# Changing a nanobody against a Gulosibacter META domain protein

The target is a META domain-containing protein from Gulosibacter, possibly just one domain of it. The binder is a 112-residue nanobody. All structures here are computed, and each effect on binding reflects a prediction of the interface rather than a measurement.

Target sequence: MPRLPFVGRYVFSALAATAGFLFLTSCSAEEAAPVPSPHGFWGSEASDQPNLSFSGDTVHGTDGCNRLNGTWRHDVNDRIRFEEITSTRMHCDWVNTWLEELDTAVIHGDEMHVFNSSGVEIGTLTKN

Starting nanobody: EVQLVESGGGLVQAGGSLRLSCVASGITLSTYARAWYRQPPGNERDWVATIQGGHTSYADSVKGRFTVSRDNAKNTLYLQMNSLEPEDTATYYCWDFDYDIWGQGTLVTVSS

Predicted structure:
């Protein structure tokens, strides 16, 4: 059921520009401080290694075993929140599938730090 | 374009055996992983077996009875199913990791 979960094409807030004296000349876009974008590829393409690829509001990747698919959005404090992540639910005894527990992430330089739903950091992915 | 086509399903008595085949076209067999899933009547699709990078892995319910293998020259994935039980009754699907595509499925019915 693919719908835009964020109201109106994932706009983050109204522009703080001019009030509606004559016209609301403000575009719907608000210029915020640069927020690190997750777009691109994080991790490794090597077999049994985790990775994520971000494009638009979607994310695809693997925990080294399972294919992961879903969406993402920015949350408060520029945190990345993963939403509706599906997994192929296989077991690979030879793989540490830590990424399957992903819930949120933050970007520091070339590293994406990934957290589970309890707020515990579960691993990092290096930008490629 | 790319397709996966399963075959080899049918009706078999409990304790019997079947070999399923999944022929891929429009893609090469050099993908990370290929897998078998099954969907029992009225239930969700469940993972059965995976072959990835020379490793194989199985759901607990089929370990020791099912064997997944592949033949790169024929671009074909196999599932050998032995000691079949009525609980193995399902439509069996082939899945490819890289293309994230499914075959049409092949029905296996295991009668008691």
């Amino acid at each position: 059921m693919p719908r835009l979960p964020f109201v109106g094409r994932y706009v983050f807030s109204a522009l703080a520009a001019t009030a509606g004296f004559l016209f609301l000349t403000s575009c719907s876009a608000e210029e915020a401080a640069p927020v690190p974008s997750p777009h691109g590829f994080w991790g490794s393409e090597a077999s049994d290694q985790p990775n994520l690829s971000f494009s638009g509001d979607t994310v695809h990747g693997t925990d080294g075993c399972n294919r992961l698919n879903g969406t993402w959005r920015h949350d408060v404090n520029d945190r990345i929140r993963f939403e509706e992540i599906t997994s192929t639910r296989m077991h690979c005894d030879w793989v540490n599938t830590w990424l399957e527990e992903l819930d949120t992430a933050v970007i520091h330089g070339d590293e994406m730090h990934v957290f589970n739903s309890s707020g515990v950091e579960i691993g990092t992915l290096t930008k490629n | 374009e790319v397709q996966l086509v399963e075959s080899g399903g049918g009706l078999v008595q409990a304790g019997g055996s079947l070999r399923l085949s999944c022929v891929a076209s429009g893609i090469t067999l050099s993908t990370y992983a290929r897998a078998w899933y099954r969907q029992p009547p009225g239930n969700e699709r469940d993972w059965v077996a995976t072959i990835q990078g020379g490793h194989t892995s199985y759901a607990d319910s089929v370990k020791g009875r099912f064997t997944v293998s592949r033949d790169n020259a024929k671009n074909t994935l196999y599932l050998q199913m032995n000691s079949l039980e009525p609980e193995d009754t399902a439509t069996y699907y082939c899945w490819d990791f890289d293309y994230d595509i499914w075959g049409q499925g092949t029905l296996v019915t295991v009668s008691s």

Residues are numbered sequentially along each chain, not by an antibody scheme. The nanobody's CDR2 lies along a target loop: Thr50 rests on the target's Met90, while Gln52, His55 and Ser57 gather around its Trp94. From CDR3, Trp95, Phe97 and Asp100 converge on the target's Arg67, which sits on a strand. The framework joins in, with Tyr37 and Arg45 hydrogen-bonding to the target's Thr88 and Arg89 respectively, and Trp47 covering its Met90 and His91.

Each variant is made from, and compared with, the best design so far, called the incumbent.

## Variant 1: S57R/W95N

With S57R/W95N, predicted binding is sharply reduced. In the incumbent, Ser57 hydrogen-bonds to the backbone of target His91, and Trp95 lies against target Arg67, Thr88 and Met90. The variant cannot be placed reliably. Arginine may crowd the loop, and asparagine offers far less surface than tryptophan, but the two effects cannot be separated.

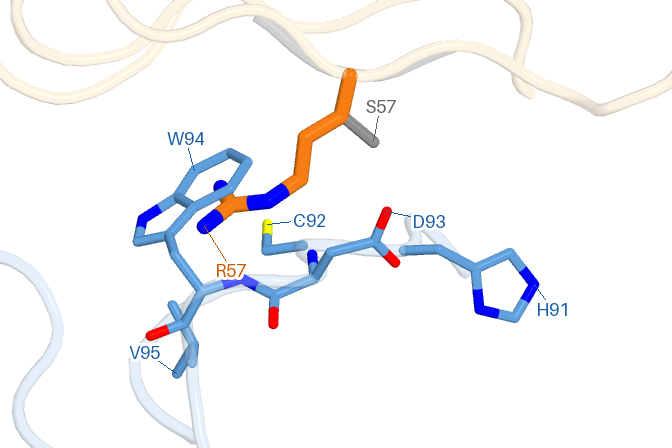
S57R, laid onto the earlier pose near target His91 and Trp94, with the old side chain gray, the new one orange and target residues blue. Only one of the repeated predictions is pictured each time, with dashes for its possible hydrogen bonds; the text goes by what most predictions agree on, which may be fewer bonds.

## Variant 2: Y32D/A35F

Computed binding falls steeply for Y32D/A35F. Both CDR1 residues originally just graze the target, Tyr32 at Glu45 to Ser47 and Ala35 at Met90. No dependable pose emerges. Aspartate could be repelled by target Glu45, or phenylalanine may not fit where a methyl group did.

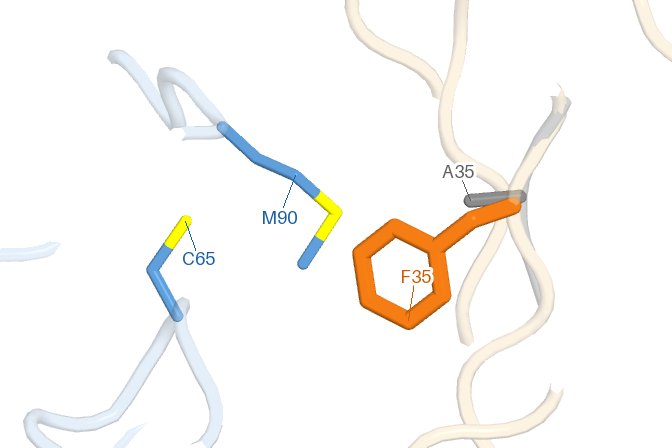
A35F, overlaid on the earlier pose beside target Cys65 and Met90.

## Variant 3: H55F/S57T

H55F/S57T has much lower predicted affinity. The binder's His55 and Ser57 both lean on target Trp94, and with them replaced the docking is uncertain. Although the changes look conservative, phenylalanine gives up histidine's polar nitrogens, and threonine adds a branch close to the target backbone.

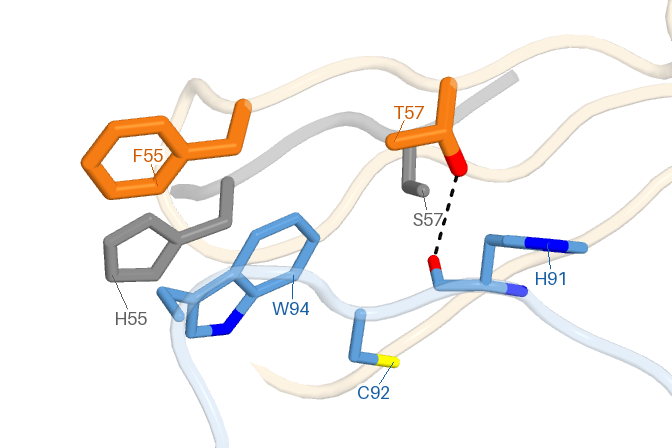
S57T and H55F with target His91, Cys92 and Trp94.

## Variant 4: S57T/D98S

Predicted binding is reduced by S57T/D98S, and the binding mode is again unresolved. Threonine may disturb the fit of binder Ser57 against target His91. Alternatively, Asp98, which only brushes target Arg67, may supply a helpful negative charge that serine lacks.

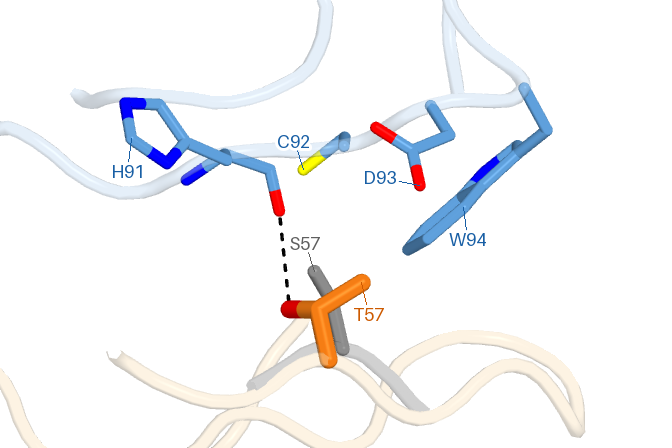
S57T beside target His91 through Trp94.

## Variant 5: D100S

D100S alone sends computed binding far down. The binder's Asp100 forms a salt bridge with target Arg67, and the serine variant finds no convincing pose. Serine is shorter and neutral, so the likely cause is the missing charge pair.

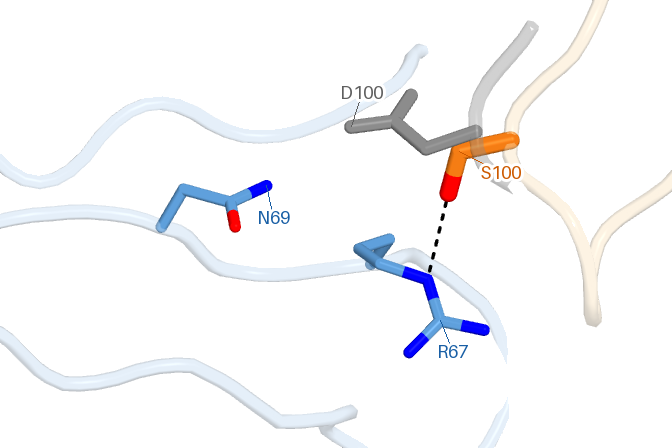
D100S near target Arg67 and Asn69.

## Variant 6: T50S/F97L

For T50S/F97L, predicted affinity is much lower. The incumbent's Thr50 contacts target Met90, while Phe97 lies on target Thr62 and Arg67 and bonds to the latter through its own backbone. The new arrangement is uncertain, but both changes remove nonpolar surface, a methyl in one case and a flat ring in the other.

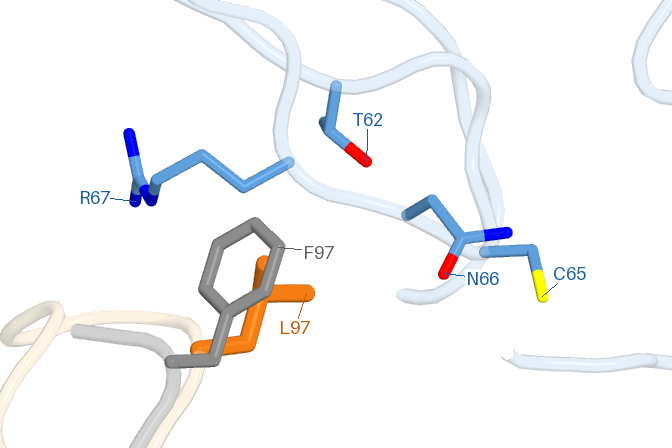
F97L with target Thr62, Cys65, Asn66 and Arg67.

## Variant 7: F97L/D100N

Computed binding goes down with F97L/D100N, and no trustworthy complex results. Both original residues engage target Arg67. Leucine lacks the aromatic face that suits an arginine, and asparagine keeps aspartate's shape without its charge. Either could account for the loss.

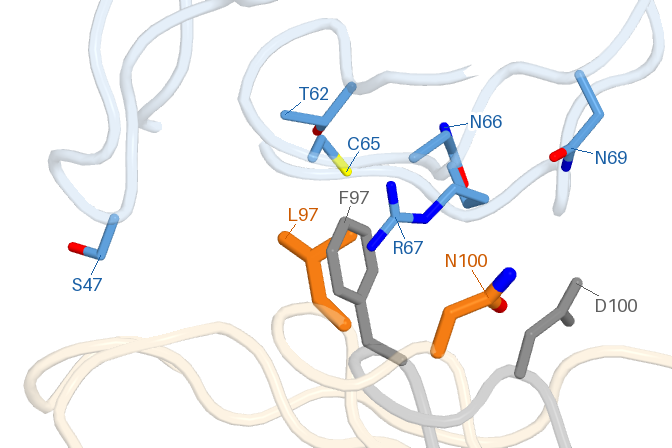
F97L and D100N among target residues including Thr62, Arg67 and Asn69.

## Variant 8: F97V

F97V lowers predicted affinity and leaves the pose in doubt. This variant isolates binder position 97. Valine could in principle keep the backbone hydrogen bond to target Arg67, so the loss probably comes from the side chain, which is too small to cover Thr62 and Arg67 as the ring does.

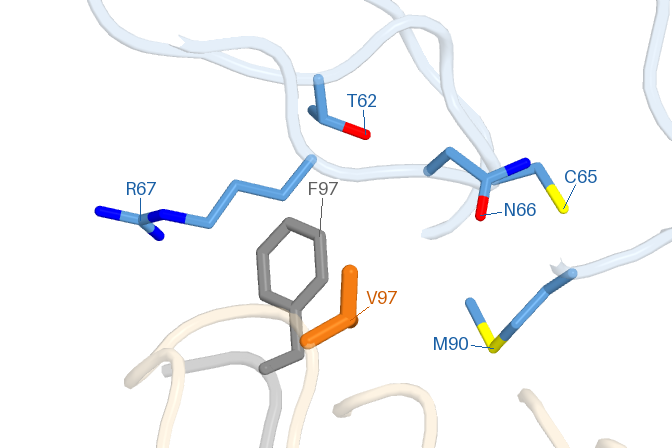
F97V near target Thr62, Arg67 and Met90.

## Variant 9: Y32L/S57E

Predicted binding is greatly reduced in Y32L/S57E. Leucine replaces the binder tyrosine skimming the polar loop at target Ser47, and glutamate puts length and charge where a small serine met target His91 and Trp94. With no reliable structure, neither can be singled out.

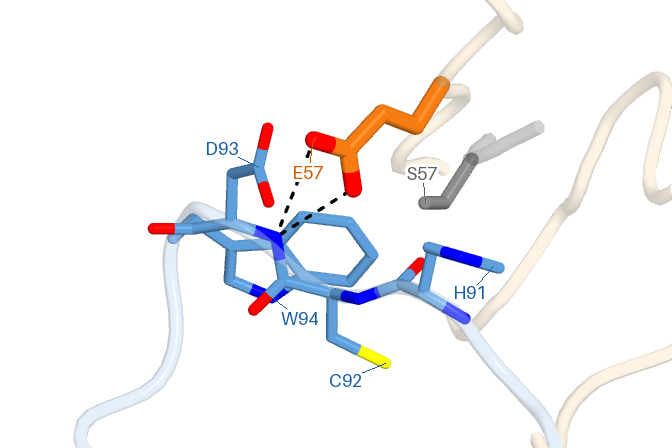
S57E alongside target His91 through Trp94.

## Variant 10: Y32F/T50I

Y32F/T50I brings a large drop in computed binding. Binder position 32 loses its hydroxyl near target Glu45, and position 50 becomes larger and nonpolar next to target Met90. The variant's placement is unclear, and the old contacts do not explain so large an effect.

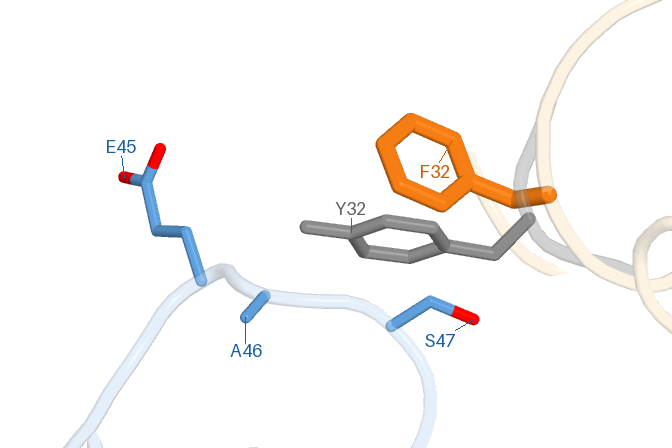
Y32F, superimposed on the earlier pose by target Glu45, Ala46 and Ser47.

## Variant 11: Y32H/S57G

With Y32H/S57G, predicted binding is improved. The binder's His32 settles against target Ser47, which tyrosine only grazed. Gly57 gives up the hydrogen bond to target His91 and keeps just a light touch there and on Trp94, so that bond is dispensable in this pairing. A smaller polar ring may suit the Ser47 loop, or glycine may ease crowding. Both changes enter the new incumbent.

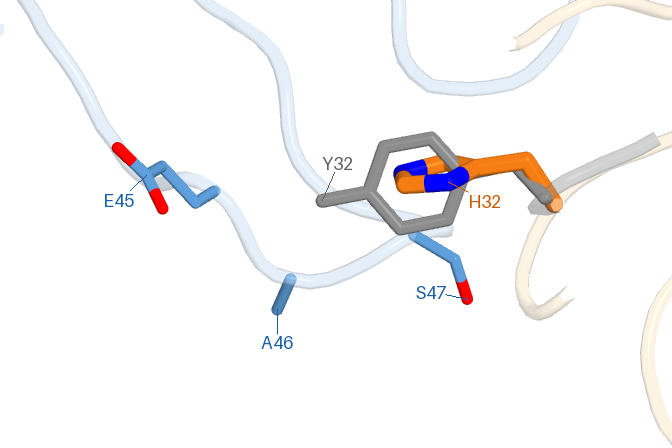
Y32H facing target Glu45, Ala46 and Ser47.

## Variant 12: H32Y/F97W

Predicted affinity is lower for H32Y/F97W. The restored binder Tyr32 still meets target Ser47 and adds a hydrogen bond to the backbone of Glu45. Trp97 keeps phenylalanine's contacts with target Thr62 and Arg67. These contacts do not explain the decline, a reminder that an extra hydrogen bond guarantees nothing.

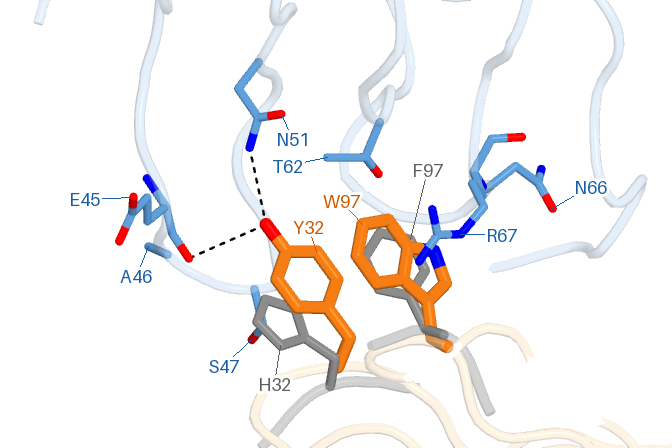
F97W and H32Y with target residues including Glu45, Ser47, Thr62 and Arg67.

## Variant 13: T31L/W95T

Computed binding goes down heavily with T31L/W95T. Neither new residue holds a consistent contact, whereas binder Thr31 brushed target Ser47 and Trp95 spanned target Arg67, Thr88 and Met90. The binder's Phe97 now reaches Met90, but its His32 and Gln52 lose contacts with Ser47, and its Tyr37 loses the bond to Thr88. Removing the central tryptophan plausibly unsettles the whole interface, though T31L may contribute.

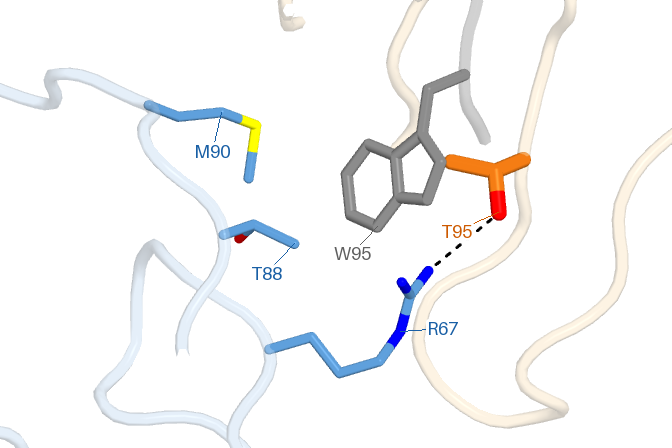
W95T with target Arg67, Thr88 and Met90.

## Variant 14: T50V

T50V raises predicted affinity. The binder's Val50 rests on target Met90 just as threonine did, but a methyl now replaces the hydroxyl, which probably suits the nonpolar methionine. Size may matter too, since serine and isoleucine here both belonged to losing pairs. Val50 joins His32 and Gly57 in the incumbent.

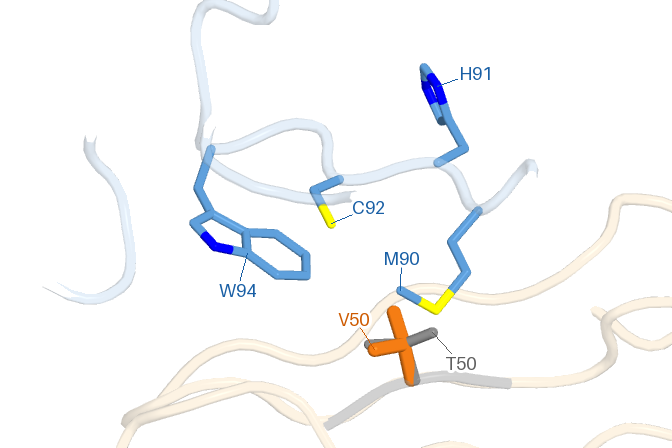
T50V beside target Met90, His91, Cys92 and Trp94.

## Variant 15: T31S/D100N

For T31S/D100N, predicted binding is strongly reduced, and the pose is undetermined. Binder Thr31 has only a marginal contact with target Ser47, whereas Asp100 supplies the salt bridge to target Arg67. Given the result for D100S, neutralizing position 100 is the likelier cause.

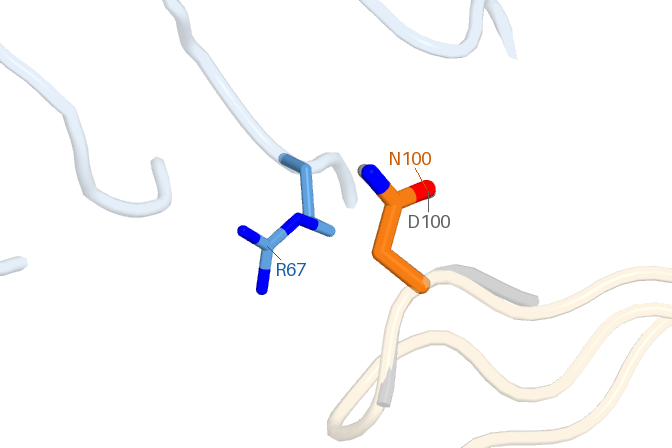
D100N, placed on the earlier pose next to target Arg67.

## Variant 16: Q52K

Q52K by itself gives far lower predicted affinity. The binder's Gln52 hydrogen-bonds to the backbone of target Gly64 and lies against Trp94. The lysine variant has no well-defined pose. A longer, charged side chain probably cannot reproduce the amide's fit in this spot.

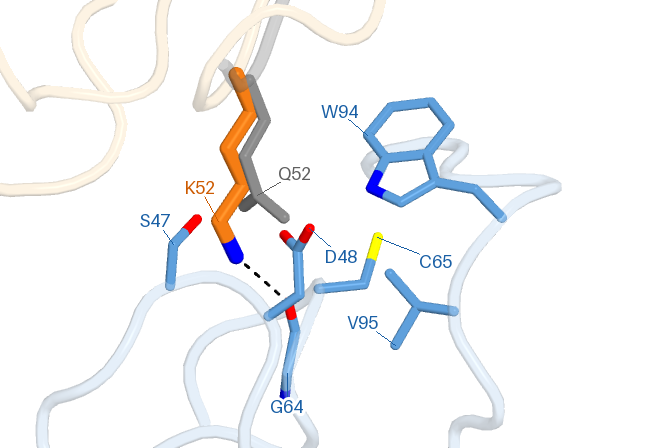
Q52K among target residues including Asp48, Gly64 and Trp94.

## Variant 17: T56K/D100N

Computed binding drops markedly for T56K/D100N, with no credible docking. Binder Thr56 sits at the fringe of target Trp94, and the effect of lysine there is not isolated. Asn100 again cannot form a salt bridge with target Arg67, which may be explanation enough.

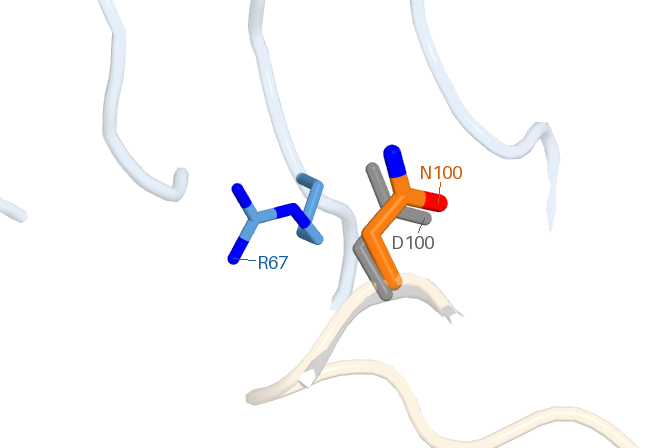
D100N and target Arg67, with the variant laid onto the earlier pose.

## Variant 18: G57W

Under G57W, predicted binding is severely reduced. The binder's Gly57 lies lightly against target His91 and Trp94, and with tryptophan there the complex is no longer placed with confidence. Lack of room is a reasonable inference, consistent with the losing variants that carried arginine, threonine or glutamate here.

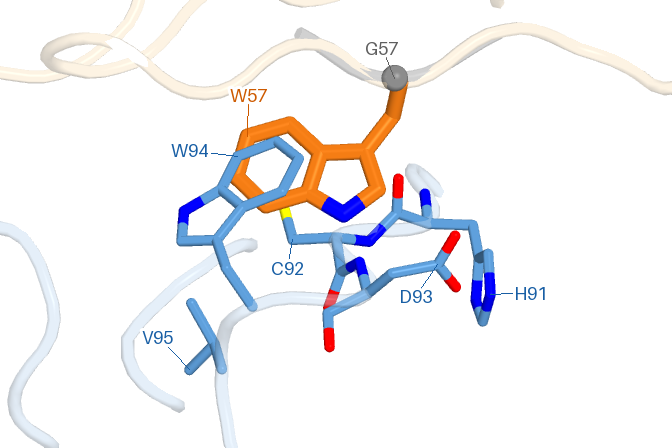
G57W, set on the earlier pose along target His91 through Val95.

## Variant 19: H32Q/D100E

Computed binding goes up with H32Q/D100E. The binder's Gln32 keeps the contact with target Ser47. Glu100 retains the salt bridge to target Arg67 and, being one carbon longer, also reaches target His60, touching it and forming a hydrogen bond. Elsewhere, binder Val50 gains contact with target Trp94, and Gln52 gains a hydrogen bond to it. Glutamate's reach is an appealing explanation, but neither change is tested alone. Both are kept.

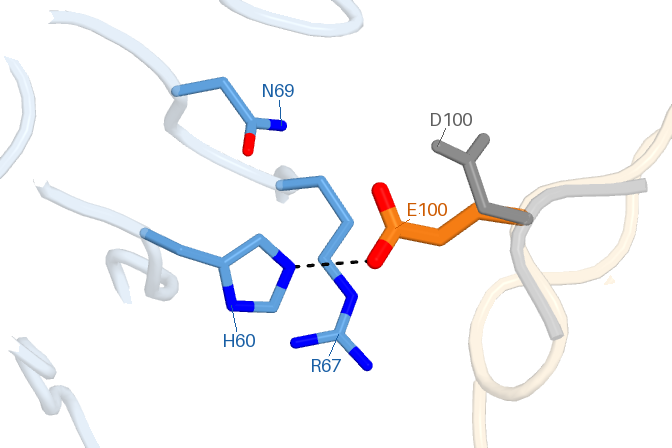
D100E with target His60, Arg67 and Asn69.

## What this target wants from a binder

The best design is variant 19, which carries Y32Q/T50V/S57G/D100E relative to the start. Its predicted binding is greatly improved overall, and its interface is modelled with confidence.

Final nanobody: EVQLVESGGGLVQAGGSLRLSCVASGITLSTQARAWYRQPPGNERDWVAVIQGGHTGYADSVKGRFTVSRDNAKNTLYLQMNSLEPEDTATYYCWDFDYEIWGQGTLVTVSS

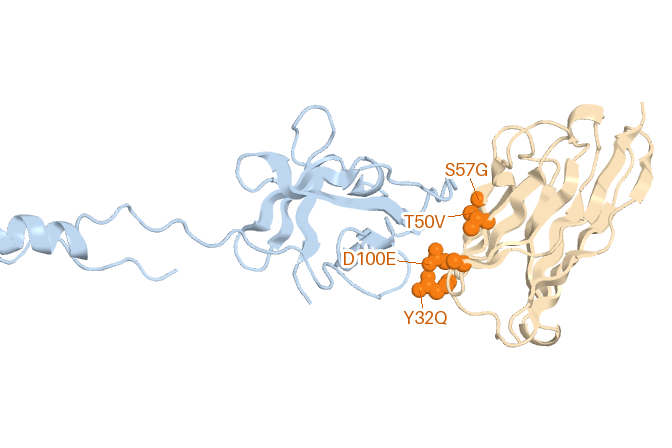
The whole final complex, with the target pale blue, the binder pale orange and side chains that differ from the start as orange spheres.

Around target Arg67, the predictions favor aromatic surface and a negative charge, supplied by the binder's Trp95, Phe97 and an acid at position 100. The preferred design uses glutamate, which also reaches target His60. Every variant that neutralizes position 100 or replaces Trp95 or Phe97 has lower predicted affinity, although only D100S and F97V isolate such a change.

Along the target loop from Thr88 to Trp94, the predictions favor a close fit. Binder position 50 does best with compact, nonpolar valine against Met90, and position 52 with glutamine, which bonds to target Gly64 and Trp94. Position 57 appears to need very little bulk, with glycine in the best design. The binder's Tyr37, Trp47 and His55 also hold this loop, though none is varied alone.

At the edge near target Ser47, the favored designs put a moderately sized polar residue, histidine or glutamine, at binder position 32, with support only from paired changes. The clearest things to avoid in the binder, going by the predictions, are losing the charge at 100, shrinking the ring at 97, and placing lysine at 52 or a bulky residue at 57.